The target is UPF0248 protein CO114_00780, from unclassified Euryarchaeota.

Target sequence: MPTAKEVLNKIKWSKDIKKAEIWYLHRGAPNNTIVISGNDIVSLHHSFMELEGETMIPYHRLLKIFYDGKLVWERR

Starting antibody Fv, with heavy (HC) and light (LC) chains each numbered sequentially: VH: EVQLVQSGAEVKKPGSSVKVSCKASGGSFSIQAHNWVRQAPGQGLEWMGGILSAVGYTNYAQKFQGRVTITADESTSTAYMELSSLRSEDTAVYFCARLGIVSPEYSGIWGQGTMVTVSS VL: QSVLTQPPSASGTPGLRVTISCSGSSSNLRRWLVNWYQHLPGTAPKLLIHSDDDRPSGVPDRFSGSKSGTSASLAISGLQSEDEADYYCAAFKLSLLLGVFGGGTKLTVL

Co-folded model of the target and the binder:
């Protein structure tokens, strides 16, 4: 099973990051979840993804990744 | 194939409310954002709001805040839009649609539209 | 609070190319994804372009989209009389569950 980081990097470098949808854990959001598009990702770092506004989301907070509407990764 | 089927046309009096339904066929209802867009005669398309029921999130255009309520019933795969305190300016065709960029090949799926006429 | 500005009308000659512009603020349009819709009165709008430049299956390749900075553009080459319609740009931000439509452009084919 590939990691969330490996899946995101494959989408970024081999596919189209604009077609990705990422769900991640955020205390205080409805159902503690925020949903973003891959177009919101400024950069993928070793331990976290960087979003606009200098927001850093560690990969261990990721819940689901969809590509082109299909689930391609999910936290166990 | 996914389809969005809306409830039938309605004629309403000023000051009343209308609730339009939008039933989705096919799976994955809760993880897809369902949006409401209207078009009044002679005017353009106007986004009203949307719901993403898997995460319990809703949002509304500022113009409709306080008058519009968007809900979903996951067990029947149906989204609803209720607009209260109707005025003649609310006469329009109301569409439900899946408009998000990460909707899959289903992006751009629209219901057939529901004509709501507000008259005395 | 985003506003998308389109020219209210455009015209083109059969067989030639026409473009329709859509402008907004750079912070919105840069990170928000832009769709284009064709709308014929009495019907539901039809998706032509999603995610700035991606053409769904079934849409003729004479339709194309692009985005640069604060501006997005729909191009129609090989213009046909049935392309006479209203065209809308729209932008969406999924993390906000927020959408906005441009004012629309009425295209006349002369």
């Amino acid at each position: 099973m590939p990691t969330a980081k490996e899946v995101l990097n494959k989408i970024k470098w081999s596919k189209d990051i604009k077609k990705a949808e990422i769900w991640y854990l955020h205390r205080g959001a409805p159902n503690n979840t925020i949903v973003i598009s891959g177009n919101d990702i400024v950069s993928l770092h070793h331990s976290f993804m960087e979003l606009e506004g200098e927001t850093m989301i560690p990969y261990h907070r990721l819940l689901k990744i969809f590509y082109d509407g299909k689930l391609v990764w999910e936290r166990r | 194939e996914v389809q969005l089927v809306q409830s039938g046309a309605e004629v309403k009096k000023p000051g009343s409310s209308v609730k339009v339904s939008c039933k989705a066929s096919g799976g994955s209802f809760s993880i897809q954002a369902h949006n409401w867009v209207r078009q009044a005669p002679g005017q353009g398309l106007e986004w009203m709001g949307g719901i993403l029921s898997a995460v319990g999130y809703t949002n509304y255009a500022q113009k409709f805040q306080g008058r519009v309520t968007i809900t979903a019933d996951e067990s029947t795969s149906t989204a609803y839009m209720e607009l209260s305190s109707l005025r003649s300016e609310d006469t329009a065709v109301y569409f439900c649609a899946r408009l998000g960029i990460v909707s899959p090949e289903y992006s751009g799926i629209w219901g057939q539209g529901t004509m709501v006429t507000v008259s005395s | 609070q985003s506003v998308l500005t389109q020219p209210p009308s455009a015209s083109g000659t059969p067989g030639l190319r026409v473009t329709i512009s859509c402008s907004g603020s750079s912070s919105n349009l840069r990170r928000w994804l832009v769709n284009w819709y064709q709308h014929l009165p009495g019907t539901a709008p039809k998706l032509l372009i999603h995610s700035d430049d991606d053409r769904p299956s079934g849409v003729p390749d004479r339709f194309s989209g692009s985005k640069s900075g604060t501006s997005a553009s729909l191009a129609i080459s090989g213009l046909q009389s049935e392309d006479e319609a209203d065209y809308y740009c729209a932008a969406f931000k999924l993390s906000l569950l927020l959408g906005v439509f441009g004012g629309g452009t009425k295209l006349t084919v002369l």

All the structures and binding effects here are computed predictions, not experimental findings.

We begin with HC A to V at position 54, plus LC R to H at 30, R to N at 31 and L to G at 94. Engineered into the starting antibody, these mutations greatly loosen predicted binding. Beforehand, HC A54 rests on target W23, LC R31 forms a salt bridge with target E52, and LC L94 lies against target E21 and V35. The mutant cannot be placed reliably, so we cannot say which change matters most.

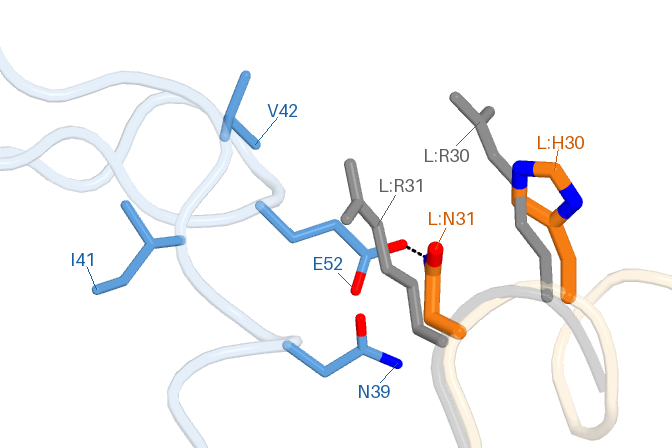
LC R to N at 31 and R to H at 30, old side chains gray and new orange, with target N39, I41, V42 and E52 in blue. Here and below, any dashes link polar atoms that lie close in one sampled model; only those that persist from model to model count as bonds in the text.

Next come HC A to I at position 54, V to L at 55 and V to I at 102, with LC L to I at 94. If tested, this set should come out far behind the parent sequence. The original residues touch target W23, T33, E21 and V35, and the variant has no dependable bound structure. Every substitution stays hydrophobic, which suggests that shape matters here.

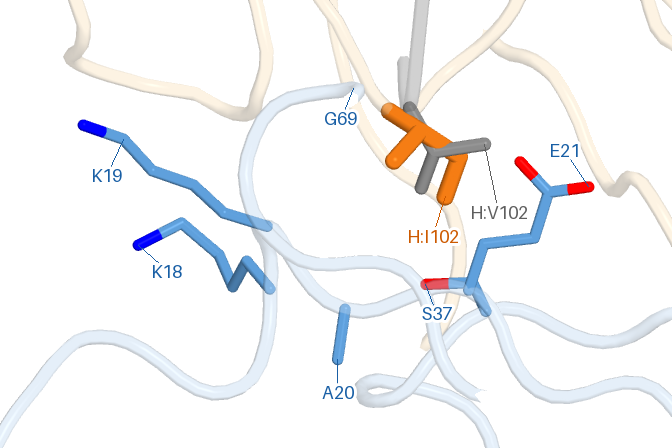
HC V to I at 102, with target K19, A20 and E21.

Now take HC A to P at position 33. Binding-wise, the variant is predicted to be essentially unchanged. Neither residue makes a lasting target contact from this spot in CDR-H1. HC A54 loses its backbone hydrogen bond to target N31, apparently at little cost, and the parent sequence stands.

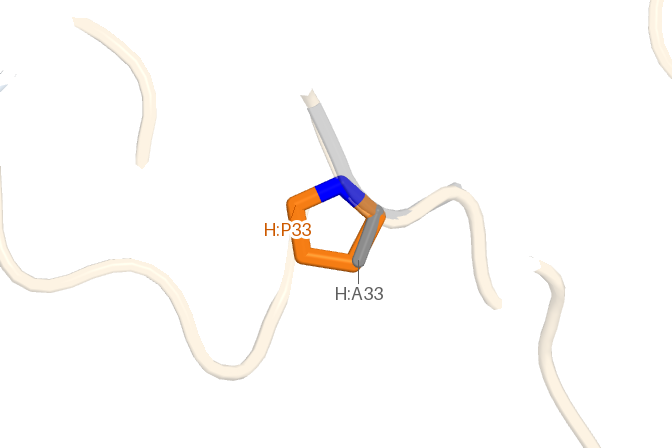
HC A to P at 33, with no target residue near enough to draw.

We evaluate HC Y to K at position 57. This binder is expected to bind about as strongly as the parent sequence. The CDR-H2 tyrosine leans on target P30, while lysine finds no regular partner. That ring contact seems dispensable, but with nothing gained, tyrosine stays.

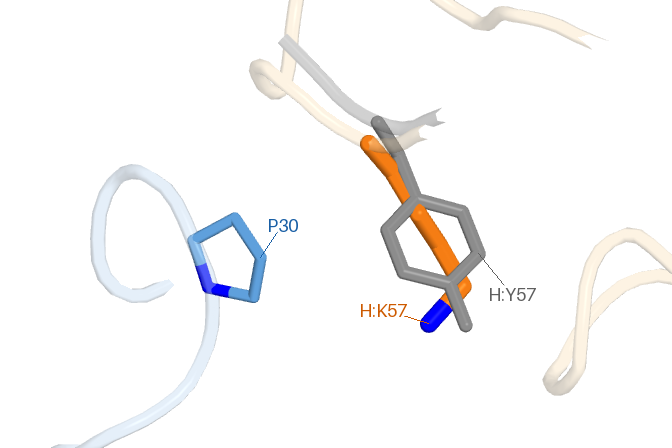
HC Y to K at 57, with target P30.

LC D to N at position 52 is likely an improvement. In CDR-L2, aspartate only grazes target K18, whereas asparagine settles against it. Elsewhere, the backbone hydrogen bond from HC A54 to target N31 disappears. Why would removing an acid near a lysine help? LC D53 and D54 already pair with target K18 and K19, so a neutral amide may ease the crowding of negative charge in this loop. This variant becomes the parent sequence.

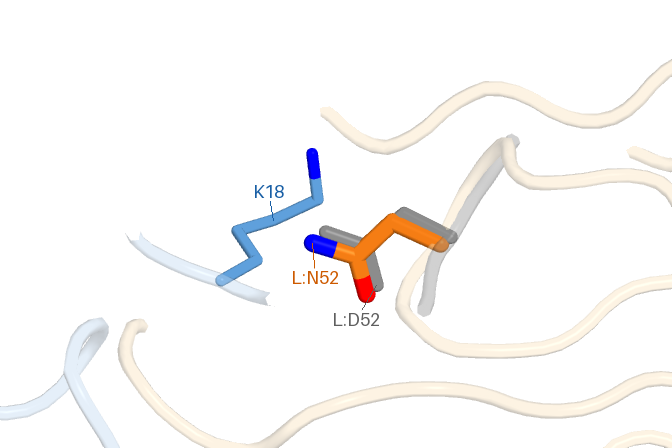
LC D to N at 52, with target K18.

Engineered into that parent, HC A to W at position 54 loosens predicted binding. Alanine touches target W23. Tryptophan keeps that contact, reaches target T33 and restores the backbone hydrogen bond to target N31. The added contacts do not explain the decline, though the large ring may be awkward to accommodate in CDR-H2.

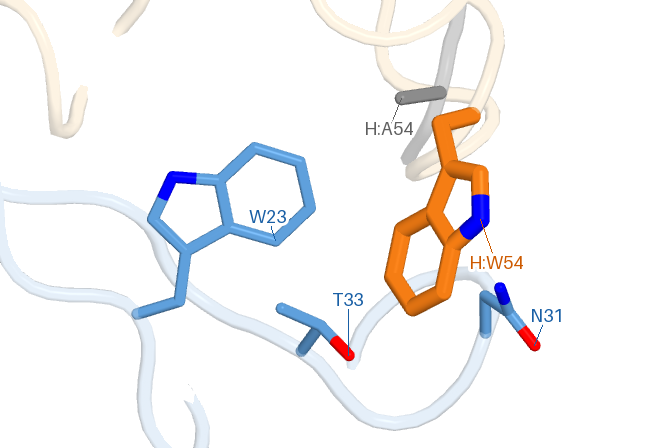
HC A to W at 54, with target W23, N31 and T33.

If LC L to R at position 94 is tested, it should come out behind the parent sequence. This CDR-L3 leucine lies against target E21 and V35. Arginine gains a salt bridge to the glutamate but lets go of the valine. Meanwhile, HC V102 leaves target K19 and makes a backbone hydrogen bond with target G69. The new polar contacts apparently do not repay the lost packing.

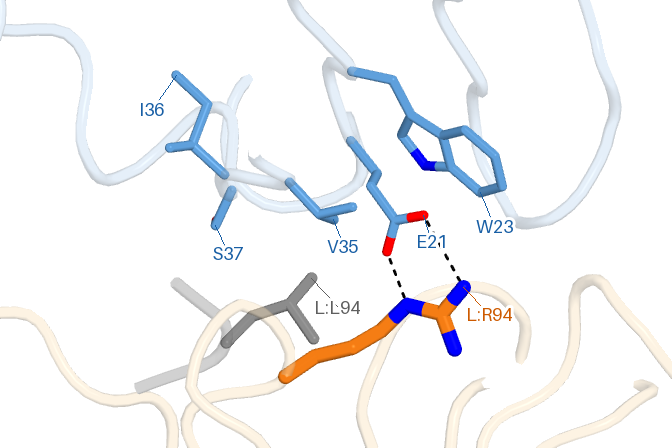
LC L to R at 94, with target E21, W23 and V35.

This round brings HC Y to Q at position 57. Binding-wise, the modelled variant is about the same and is not carried forward. Like lysine, glutamine gives up the contact with target P30, again suggesting that the aromatic ring contributes little.

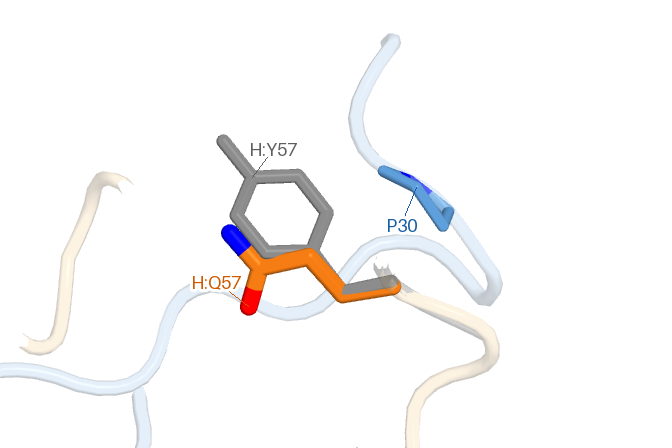
HC Y to Q at 57, with target P30.

We evaluate HC A to F at position 54 and G to F at 56, with LC L to F at both 33 and 94. This binder is predicted to bind far more weakly than the parent sequence. In the parent, HC G56 skims target P30 and N31, and LC L33 fits against target K18 and N39. No trustworthy complex emerges for the mutant. The rings may crowd the interface, but we cannot single one out.

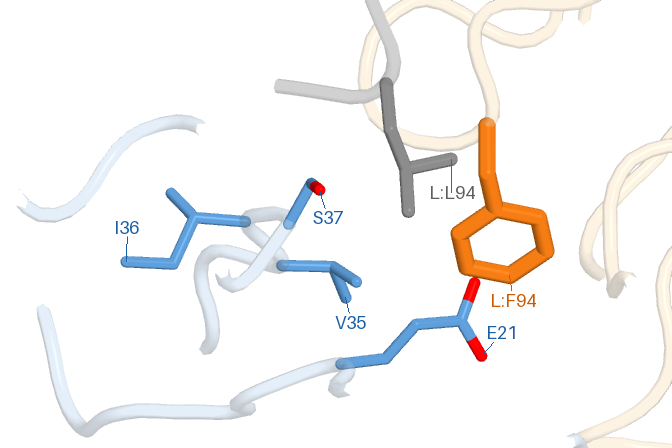
LC L to F at 94, with target E21, V35, I36 and S37.

Together, HC I to L at position 31, A to L at 54, V to I at 55 and V to F at 102 are likely a setback. HC L31 and L54 still touch target W23, but HC 31 loses target F66. HC 55 trades target W23 and V35 for N31, and HC 102 shifts from target K19 and A20 to E21. Thinner coverage of the hydrophobic surface around target W23 is a plausible cause.

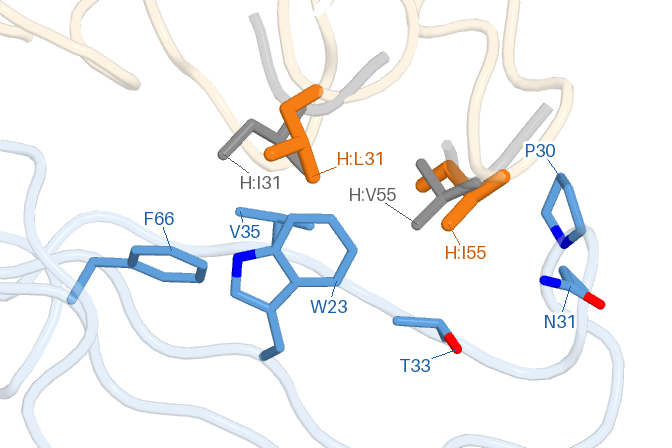
HC V to I at 55 and I to L at 31, with target W23, N31, T33, V35 and F66.

Built into the parent sequence, LC R to V at position 31 weakens computed binding. This CDR-L1 arginine pairs with target E52, lies against target V42 and hydrogen-bonds to the backbone of target N39. Valine retains only the bond from its own backbone to target N39, and LC D54 ends up near the like-charged target D16. Arginine's reach and charge probably both count.

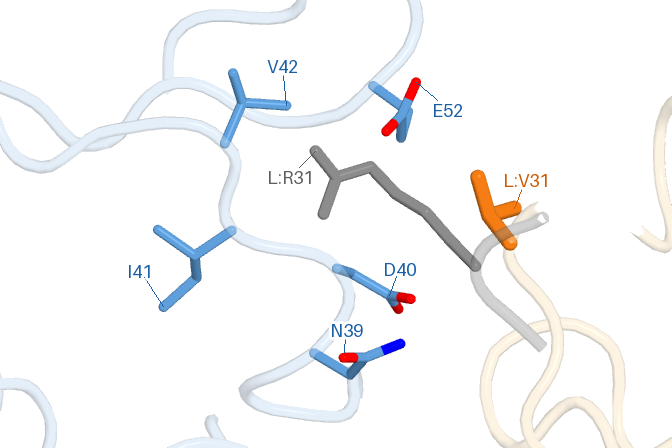
LC R to V at 31, with target N39, V42 and E52.

Next door is LC R to K at position 30. If tested, it should come out roughly level with the parent sequence. This arginine merely brushes target E52, and lysine keeps the charge without a persistent contact. HC V102 picks up target E21, to no clear benefit, and we keep the parent.

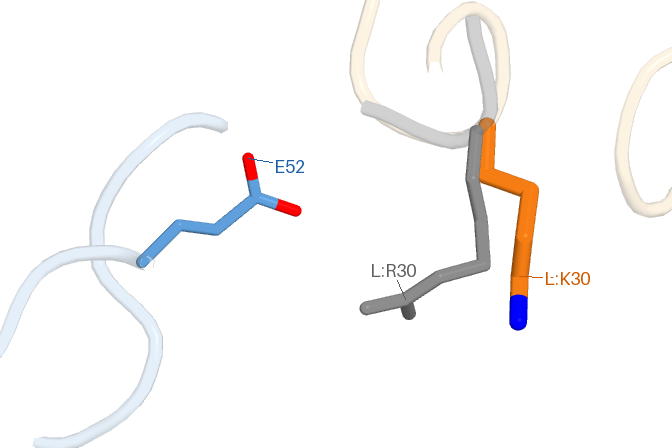
LC R to K at 30, with target E52.

Now consider HC V to S at position 102, in CDR-H3. Binding-wise, the variant is predicted to be improved. Valine sits against target K19 and A20, while serine sits against target K19 and E21. A small hydroxyl side chain plausibly suits those charged neighbours better than a branched hydrocarbon. Serine joins LC N52 in the parent sequence.

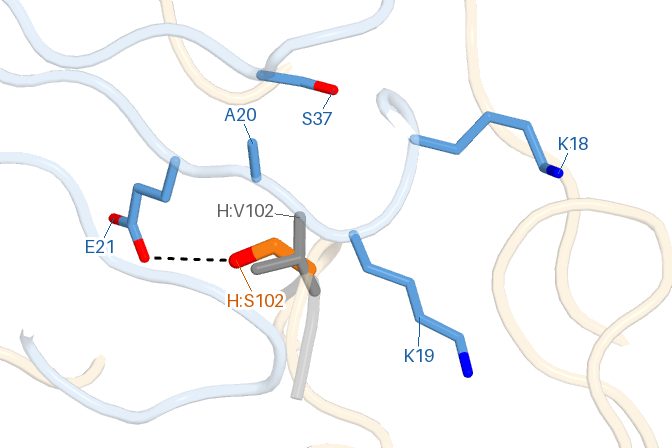
HC V to S at 102, with target K18, K19, A20 and E21.

We evaluate HC L to H at position 52, with LC L to E at 33, D to H at 53 and D to W at 54. This binder is expected to bind much more weakly than the parent sequence. The salt bridges from LC D53 and D54 to target K18 and K19 vanish. LC E33 hydrogen-bonds to target N39 but loses target K18, and HC 52 moves from target V35 to W23. Losing the lysine pairings is a reasonable suspect, although this round does not isolate it.

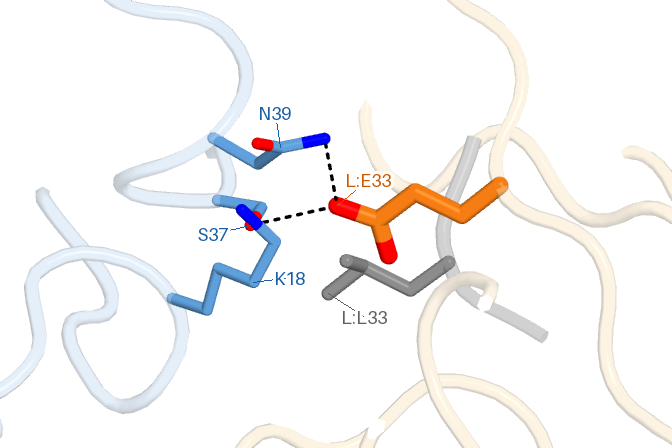
LC L to E at 33, with target K18, S37 and N39.

The combination of HC A to P at position 33, Y to K at 57 and S to A at 107 with LC G to V at 99 is likely an improvement. None of the new residues holds a steady target contact, and HC 57 gives up target P30, so the contacts do not explain the gain. The first two mutations were each neutral in an earlier parent. An effect on loop shape is possible, and all four pass into the parent sequence.

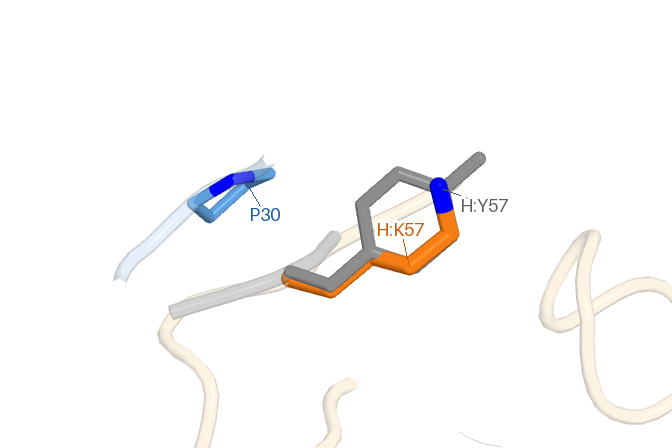
HC Y to K at 57, with target P30.

Engineered alone into this parent, LC L to F at position 94 sharply loosens predicted binding. Phenylalanine touches target E21 and V35 just as leucine does, so the partners offer no explanation. Taken with the arginine result, this suggests a site suited to leucine's size and branched, nonpolar shape.

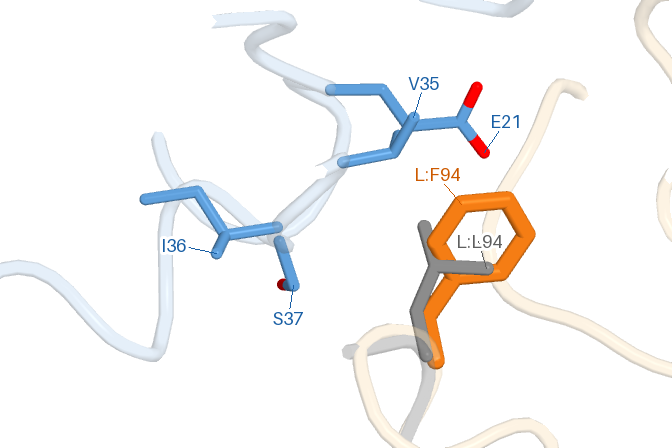
LC L to F at 94, with target E21, V35, I36 and S37.

Take HC I to N at position 31, S to I at 102 and E to Y at 105, with LC L to H at 94. If tested, these should fall far behind the parent sequence. In the current parent, HC S102 hydrogen-bonds to target E21 and the backbone of target K18. Isoleucine packs more widely but forfeits those bonds. HC 31 loses target F66, LC 94 slides from target E21 and V35 to I36 and S37, and HC 105 remains unengaged. Several of these losses may contribute.

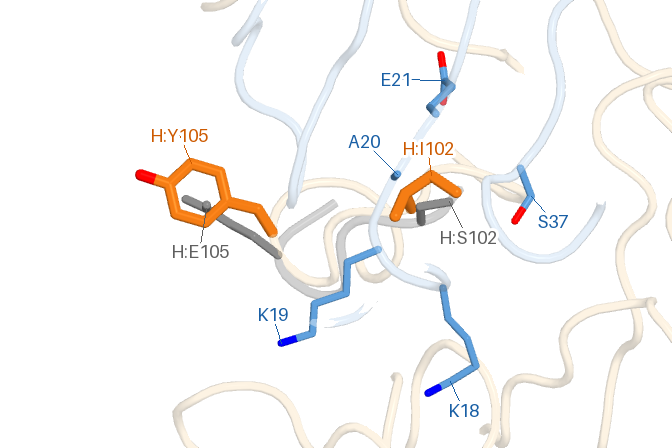
HC S to I at 102 and E to Y at 105, with target K18, K19, E21 and S37.

We turn to HC A to L at position 54, with LC S to G at 51, L to F at 94 and S to G at 95. Binding-wise, the variant is predicted to be severely impaired. In the parent, LC S51 grazes target K18 and LC S95 rests on target I36, but the mutant's placement is too uncertain to compare. LC F94 is damaging alone and may be enough, while the glycines could also slacken their loops.

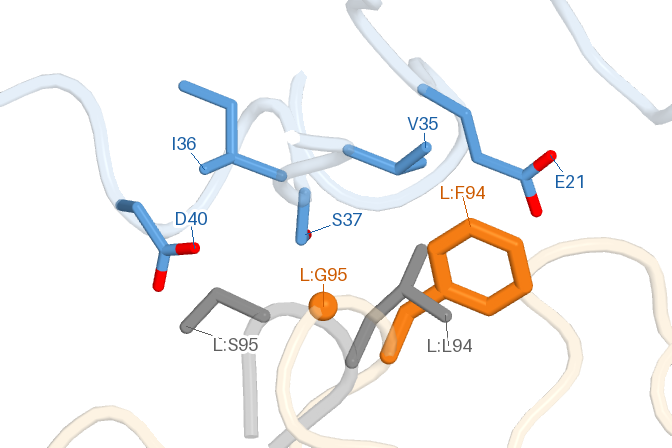
LC L to F at 94 and S to G at 95, with target E21, V35, I36 and D40.

The best design overall carries HC P33, K57, S102 and A107 with LC N52 and V99. It is predicted to bind far better than the start, with a confidently modelled interface.

Its sequence: VH: EVQLVQSGAEVKKPGSSVKVSCKASGGSFSIQPHNWVRQAPGQGLEWMGGILSAVGKTNYAQKFQGRVTITADESTSTAYMELSSLRSEDTAVYFCARLGISSPEYAGIWGQGTMVTVSS VL: QSVLTQPPSASGTPGLRVTISCSGSSSNLRRWLVNWYQHLPGTAPKLLIHSNDDRPSGVPDRFSGSKSGTSASLAISGLQSEDEADYYCAAFKLSLLLVVFGGGTKLTVL

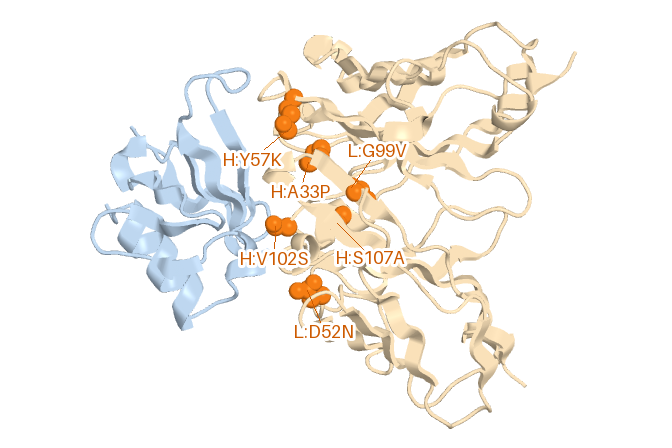
The whole final complex, with the target pale blue, the binder pale orange and side chains that differ from the start as orange spheres.

So what does this target want? The predictions favor compact aliphatic side chains over target W23, F66, T33 and V35, supplied by HC I31, L52, A54 and V55 and by LC L94. They also favor matched charges: LC R31 and K93 facing target E52 and D40, and LC D53 and D54 facing target K18 and K19. Alongside these, LC L33 covers target K18 and N39, a neutral amide is preferred at LC 52, and a small hydrogen-bonding residue suits HC 102 near target E21.

HC 57 and LC 30 appear more forgiving. The predictions argue against tryptophan at HC 54, arginine or phenylalanine at LC 94, and a short hydrophobic residue at LC 31. Less directly, they warn against removing the acids that meet the target's lysines.